Substitutions in a nanobody against a bacterial thioesterase-like protein

The target is a bacterial fluoroacetyl-CoA-specific thioesterase-like domain-containing protein.

Target sequence: MKTESLMPGLTRTQTYETGERMRATQLQSDVFSTPAMIGLMEGTCVRLTEPFLDENEQTVGIHVDVYHTAATKIGQSVTITAELLEVKGNKIRYAVTAKNDSGTQIGHGTHWRAVINTKKFSKE

Starting nanobody, numbered sequentially along the chain: EVQLVESGGRLVRTGGSLRLSCAASGFTVSDYNMGWFRQAPGKEREVVAAIFIISGSTWHADFVKGRFTISRDNAKNTVYLQMNSLKPEDTAVYYCAAAREGLYIRRPEGYDYWGQGTQVTVSS

Folding the sequences together gives this model.
């Protein structure tokens, strides 16, 4: 990984449309699920640091600490922001937030990912 | 409509202090990376300080470390630059800027919105 380029303050913001596969199915309602929000947060973190990884590297999630603080109706958009907080060895810590179409912050927290070598991770 | 309006620039003596304000409208300052830049006559615009979108952590250029402090007041939707121990070399037009994404937050090209600037003049 390009450690001199992975510095605190790197950010990515991405807007996602929510759809039926993101619904909280146990509630029998049109509510955007917590697992879906976490998935979008992780994906945004992956895309934030991907340009600074080496050819045979990628990240894997190792810790999620987030709160889902408000409901969002399926069909609305969700905007995820990720900020690089620190790099510690092969581990990267991110801050994440989520907002809905109304401008309400619907989630926030932190996420850790580990940089792995894809040849070593998948060796046979 | 997005606007950034700087204020507070004036003539001060060497060793003096000054606080610049950047009032934002049309967006929320905590949703953007915010930066202060300066441009002296005949020189390129250069980054002075930045404040990061989620964490609120700050970065300051080496030539102002210990003398200048960027801060953010979310309730007033305003960013500040506290300038202490001013030198004649600090004479410039100071600009407030906002960036949606933070890959180039230390370069002018990384910022989407700019204020009109406020003149700071430091006399001997």
């Amino acid at each position: 990984m390009k450690t001199e380029s992975l510095m605190p303050g790197l950010t990515r913001t991405q807007t996602y449309e929510t759809g039926e596969r993101m619904r909280a199915t146990q509630l029998q309602s049109d509510v955007f699920s917590t697992p879906a929000m976490i998935g979008l947060m992780e994906g945004t973190c992956v895309r934030l640091t991907e340009p600074f990884l080496d050819e045979n590297e990628q990240t894997v999630g190792i810790h999620v600490d987030v709160y889902h603080t408000a409901a969002t109706k399926i069909g609305q958009s969700v905007t995820i922001t990720a900020e690089l907080l620190e790099v510690k060895g092969n581990k990267i810590r991110y801050a994440v937030t989520a907002k809905n179409d109304s401008g309400t912050q619907i989630g926030h927290g932190t996420h850790w990912r580990a940089v792995i070598n894809t040849k070593k991770f998948s060796k046979e | 409509e997005v606007q950034l309006v700087e204020s507070g620039g004036r003539l001060v003596r060497t060793g003096g202090s000054l606080r610049l304000s950047c009032a934002a409208s049309g967006f929320t300052v905590s949703d953007y990376n915010m930066g202060w830049f300066r441009q002296a006559p005949g020189k390129e615009r250069e980054v002075v300080a930045a404040i990061f979108i989620i964490s609120g952590s700050t970065w300051h250029a080496d030539f102002v470390k210990g003398r200048f402090t960027i801060s953010r007041d979310n309730a007033k939707n305003t960013v500040y630059l506290q300038m202490n121990s001013l030198k004649p070399e600090d004479t410039a037009v100071y600009y407030c800027a906002a960036a949606r994404e933070g890959l180039y937050i230390r370069r002018p090209e990384g910022y989407d919105y700019w204020g009109q600037g406020t003149q700071v003049t430091v006399s001997s």

All structures and outcomes here are computed predictions, and none comes from an experiment.

The first trial, F52R, replaces the binder's Phe52, which lies in CDR2 against target Pro8 and Gly9. Following F52R, the nanobody is predicted to bind far more weakly, so the start remains the parent sequence, on which each trial builds. The variant has no reliable placement, perhaps because a flexible, charged arginine cannot cover this loop as a flat ring does.

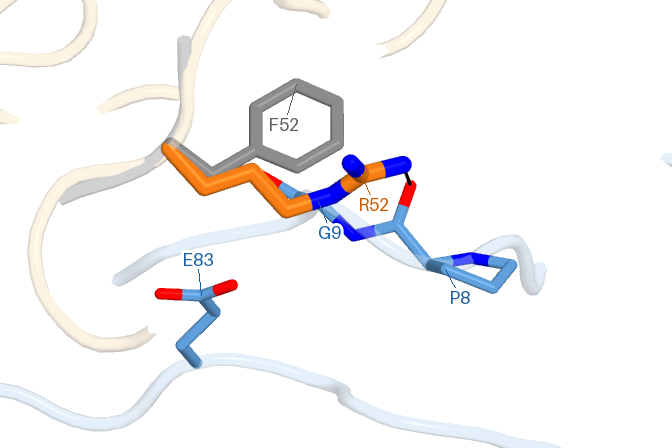
F52R near target Pro8, Gly9 and Glu83, with the old side chain gray, the new one orange and target residues blue. Each close-up shows one of several predicted models, with close polar atoms joined by dashes; the text follows the consensus of the predictions, so the two can differ.

E101D shortens Glu101 in the binder's CDR3, which only grazes target Thr11 and Thr13. The predicted interaction is essentially unaffected, and Glu101 stays. Aspartate forms a hydrogen bond to the Thr13 backbone, which alone appears to add little.

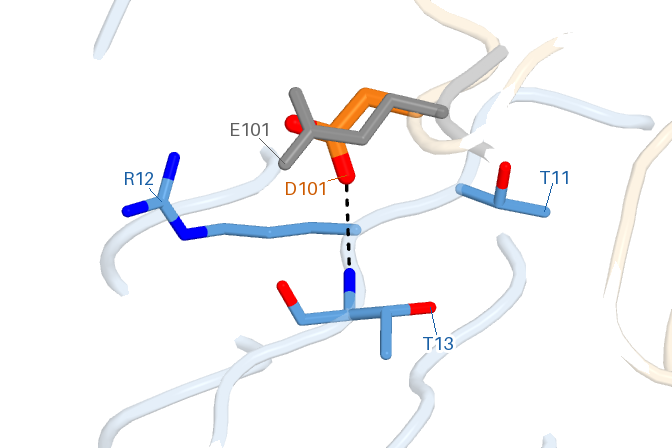
E101D beside target Thr11, Arg12 and Thr13.

D31W replaces Asp31 in CDR1, the salt-bridge partner of target Lys99. There is reason to expect that D31W makes binding much weaker, and it is set aside. The modelled complex is uncertain, but tryptophan cannot supply a complementary charge, and its bulk may also be hard to accommodate.

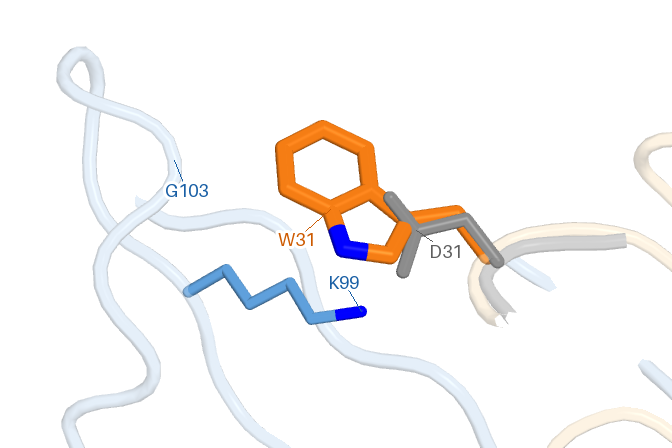
D31W with target Lys99 and Gly103.

The next substitution, E101Q, removes the charge from binder Glu101, which sits loosely by target Thr11 and Thr13. The predicted outcome is an improvement, and E101Q joins the parent sequence. Glutamine both hydrogen-bonds to the Thr13 backbone and rests against that residue. Since aspartate makes such a bond without benefit, the added packing may be what counts.

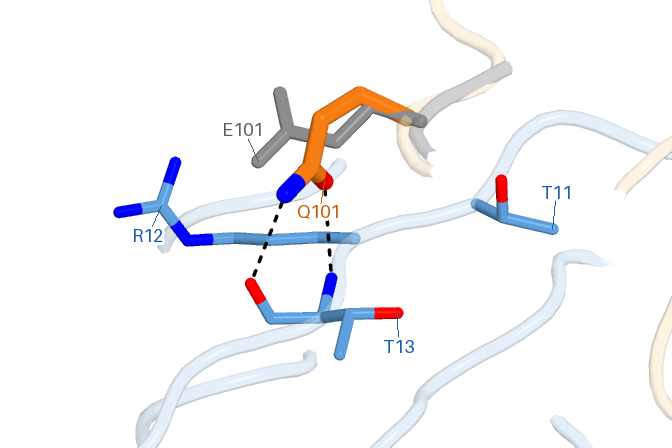
E101Q beside target Thr11, Arg12 and Thr13.

N33V replaces Asn33 in CDR1, which hydrogen-bonds to target Thr11. For N33V, predicted binding is far weaker, and Asn33 stays. No dependable binding arrangement emerges. Valine's side chain cannot form hydrogen bonds, so it probably leaves the threonine short of a polar partner.

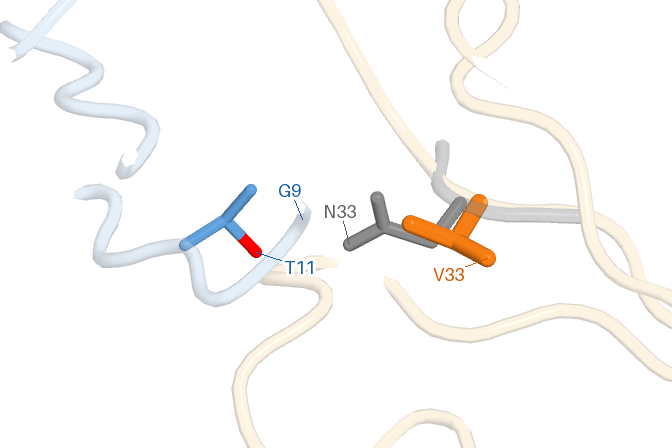
N33V, laid onto the parent's pose, near target Gly9 and Thr11.

I105Y enlarges Ile105 in CDR3, which just brushes target Met7, Pro8 and Gly9. The computed binding outlook is positive, and the substitution is carried forward. Tyrosine lies against target Met7, Gly9 and Leu10 and hydrogen-bonds to the Pro8 backbone, while binder Ile54 loses contact with target Ala82. The ring probably fills space that isoleucine leaves open, with the hydroxyl suiting the loop's exposed backbone.

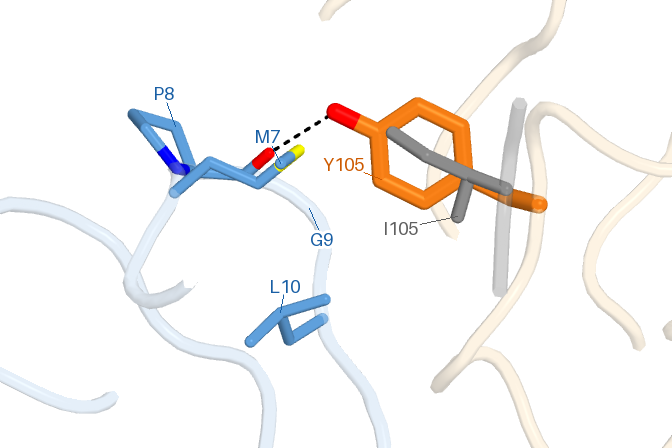
I105Y with target Met7, Pro8, Gly9 and Leu10.

R106L replaces Arg106 in CDR3, which leans on target Met7. Following R106L, the nanobody is predicted to bind more weakly, so arginine is kept. Leucine also touches Met7, and the contacts do not explain the difference.

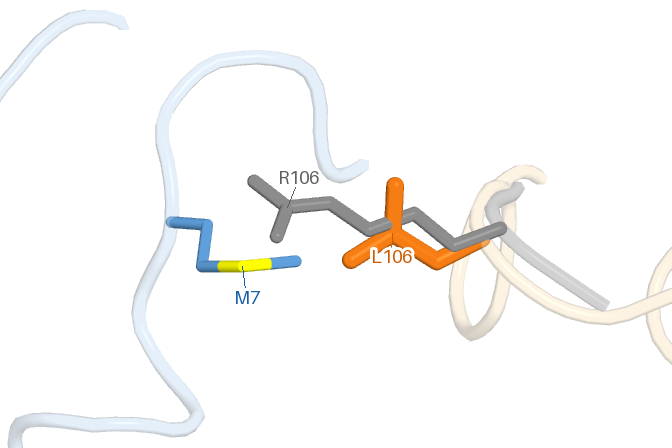
R106L beside target Met7.

Q101D exchanges binder Gln101, with its packing and backbone hydrogen bond at target Thr13, for aspartate. The modelled interaction is about the same, and glutamine remains. Aspartate keeps the hydrogen bond and this time rests against target Arg12, which may make up for the lost packing on Thr13.

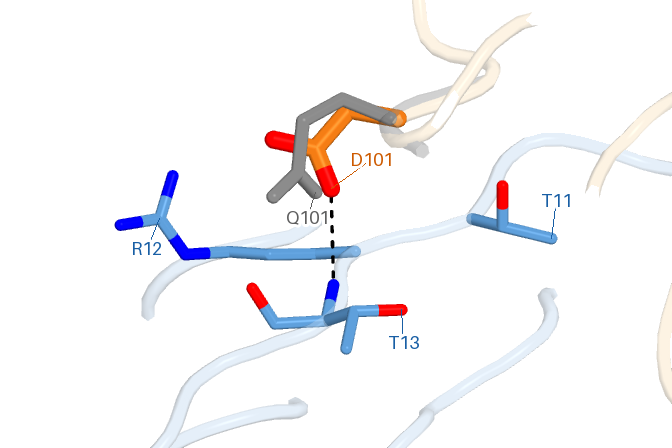
Q101D beside target Thr11, Arg12 and Thr13.

Y105G puts glycine in place of binder Tyr105, which covers target Met7, Gly9 and Leu10 and bonds to the Pro8 backbone. There is reason to expect much weaker binding, and tyrosine stays. Glycine only skims Leu10. Binder Asn33 gains a hydrogen bond to the target's Gly9 backbone and binder Tyr104 reaches target Ser5, but these apparently cannot replace the ring.

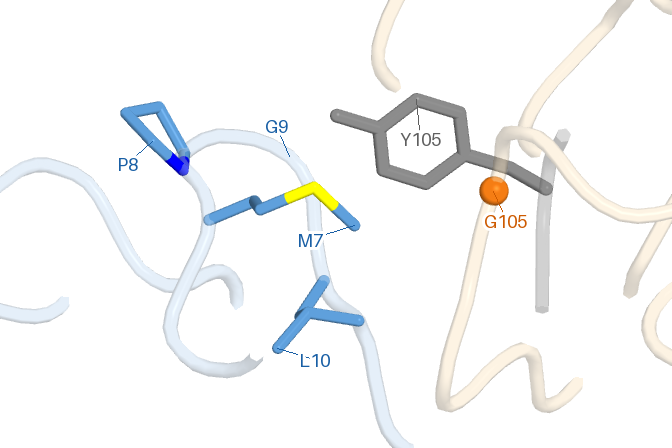
Y105G with target Met7, Pro8, Gly9 and Leu10.

Q101K brings a positive charge to binder position 101, where glutamine engages target Thr13. The predicted outcome is a steep decline, and the parent sequence stands. Lysine loses Thr13 and merely grazes target Thr11, although binder Asn33 again bonds to the target's Gly9 backbone. The lost contacts are a likely cause, and repulsion from target Arg12 may contribute.

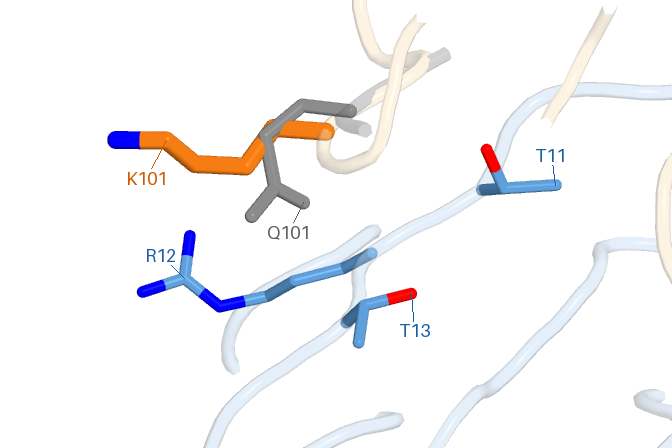
Q101K beside target Thr11, Arg12 and Thr13.

F52L swaps the ring of binder Phe52, over target Pro8 and Gly9, for a branched aliphatic side chain. For F52L, predicted affinity is far lower, and phenylalanine is retained. The variant cannot be placed with confidence. With both leucine and arginine faring badly, the ring's shape seems to matter beyond hydrophobicity alone.

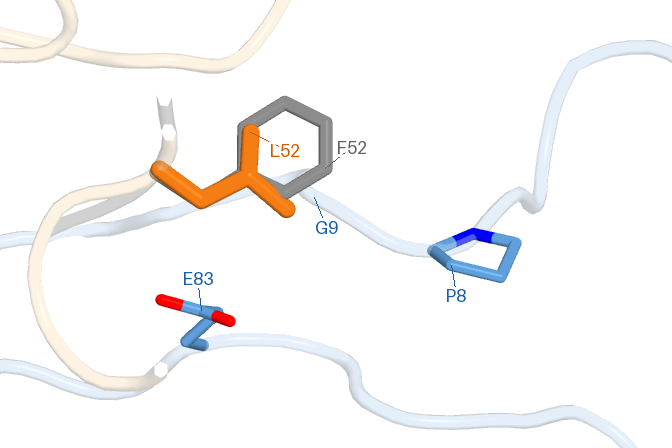
F52L near target Pro8, Gly9 and Glu83.

I53P replaces Ile53 in CDR2, which touches target Thr11 and Thr81. The computed binding outlook is strongly positive, and I53P joins E101Q/I105Y in the parent sequence. Proline keeps only the Thr11 contact. Binder Asn33 gains the bond to the target's Gly9 backbone, while binder Gly102 loses a hydrogen bond to Thr11 but keeps its backbone pairing there. The Asn33 bond also appears in poor variants, so contacts alone do not explain the gain. Proline may hold CDR2 in a shape that suits the target.

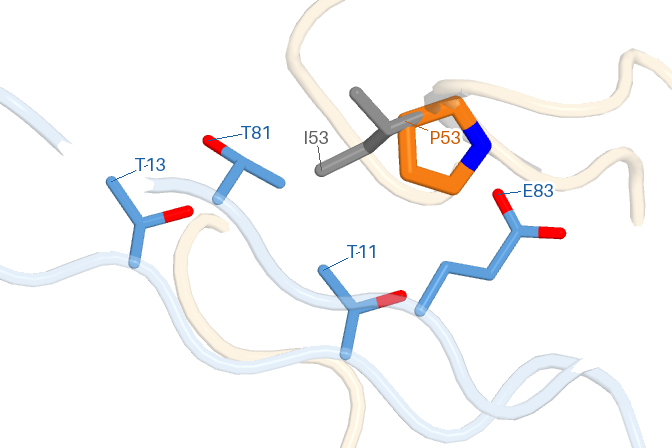
I53P with target Thr11, Thr13, Thr81 and Glu83.

S55M replaces Ser55 in CDR2, whose backbone and side chain both hydrogen-bond to target Glu83. Following S55M, the nanobody is predicted to bind far more weakly, and serine stays. The complex is poorly defined, plausibly because methionine has no hydroxyl to offer the carboxylate.

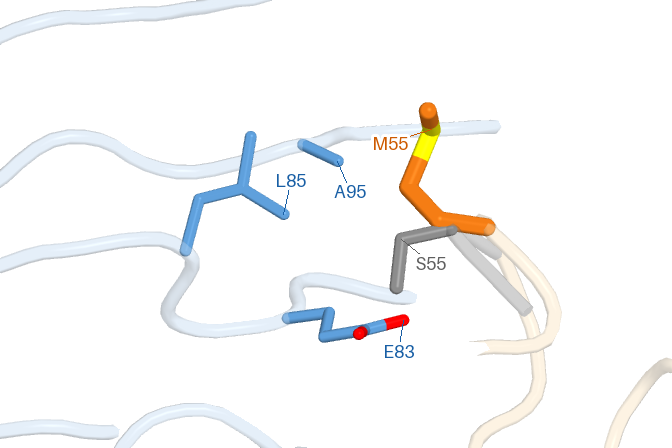
S55M near target Glu83, Leu85 and Ala95.

L103V shortens Leu103 in CDR3, which sits against the target's own Phe52. The predicted interaction suffers, and leucine is kept. Valine still meets that ring, so the contacts give no clear reason, though the shorter side chain may fit less snugly.

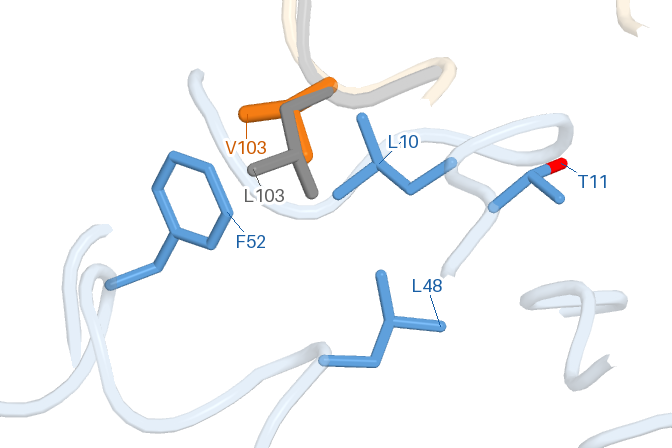
L103V with target Leu10, Thr11, Leu48 and Phe52.

Q101S trades binder Gln101, which rests on target Thr13 and bonds to its backbone, for serine. There is reason to expect weaker binding, and glutamine remains. Serine preserves the bond but not the packing, while binder Gly102 regains its extra bond to target Thr11. This again suggests that position 101 needs packing as well as a hydrogen bond.

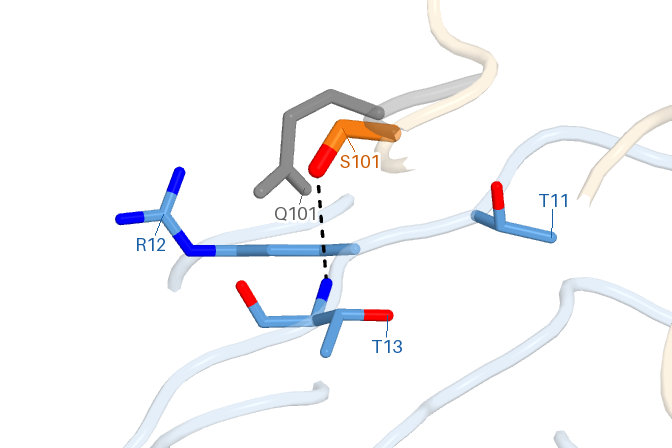
Q101S beside target Thr11, Arg12 and Thr13.

S55W places tryptophan where binder Ser55 hydrogen-bonds to target Glu83. The predicted outcome is a large decline, and the substitution is dropped. As with methionine, no trustworthy placement results. Both substitutions remove the hydroxyl and add bulk, and either effect could be responsible.

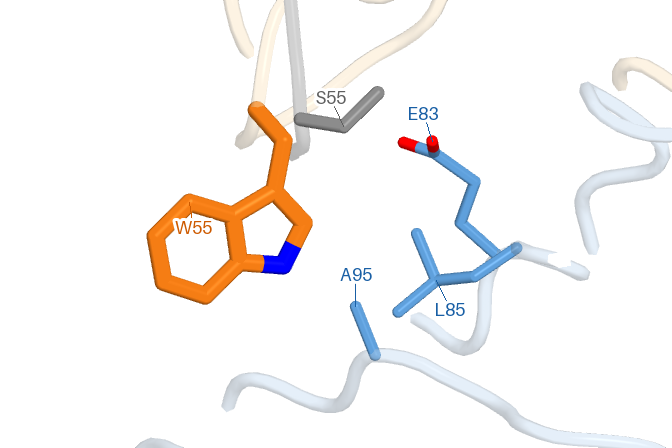
S55W, laid onto the parent's pose, near target Glu83, Leu85 and Ala95.

R106Y puts an aromatic ring in place of binder Arg106, against target Met7. For R106Y, predicted affinity is far lower, and arginine stays. Tyrosine still touches Met7. Elsewhere, binder Arg100 gains a hydrogen bond to target Thr15, binder Gln101 meets target Arg12, and binder Phe52 loses a contact with target Glu83. These shifts may reflect a less favorable seating of the nanobody. As with leucine, touching Met7 is apparently not enough.

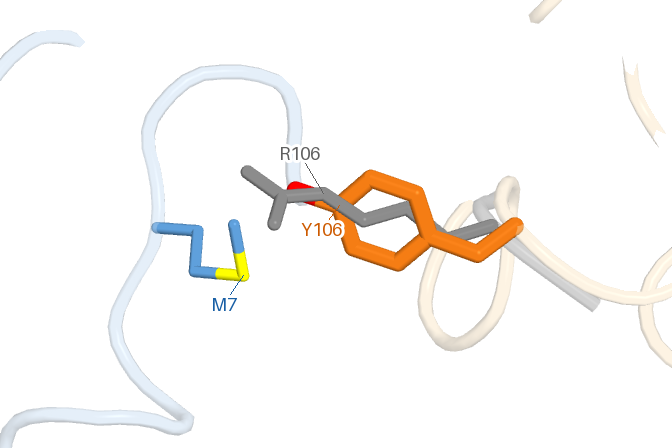
R106Y beside target Met7.

The best design overall is I53P/E101Q/I105Y, which is predicted to bind far better than the start and has a confidently modelled interface.

Final sequence: EVQLVESGGRLVRTGGSLRLSCAASGFTVSDYNMGWFRQAPGKEREVVAAIFPISGSTWHADFVKGRFTISRDNAKNTVYLQMNSLKPEDTAVYYCAAARQGLYYRRPEGYDYWGQGTQVTVSS

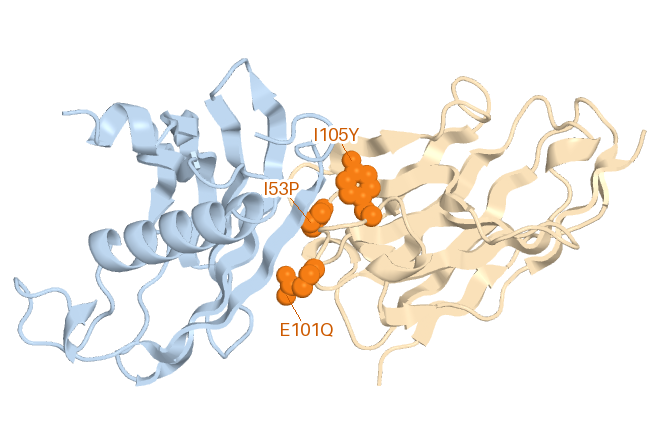
The whole final complex, with the target pale blue, the binder pale orange and the I53P/E101Q/I105Y side chains as orange spheres.

The predictions favor a binder that covers the target's Met7 to Leu10 stretch with aromatic rings, here binder Phe52 and Tyr105, and follows the adjoining strand with hydrogen bonds. Binder Asn33 and the Gly102 backbone engage target Thr11, while position 101 does best with a polar side chain that both packs and bonds to the target's Thr13 backbone: glutamine, or aspartate when Tyr105 is present. In CDR2, proline is favored over isoleucine at 53, and the small, hydroxyl-bearing Ser55 suits target Glu83. Binder Ile54 lies across target Thr81, Glu83 and Ala95 to Thr97, though no trial tests it. Binder Asp31 pairs with target Lys99, binder Leu103 with target Phe52, and binder Arg106 with target Met7.

On the binder, the predictions disfavor removing the rings at 52 or 105, putting hydrophobic side chains at 31, 33 or 55, using lysine or serine at 101, shortening Leu103, and exchanging Arg106 for leucine or tyrosine.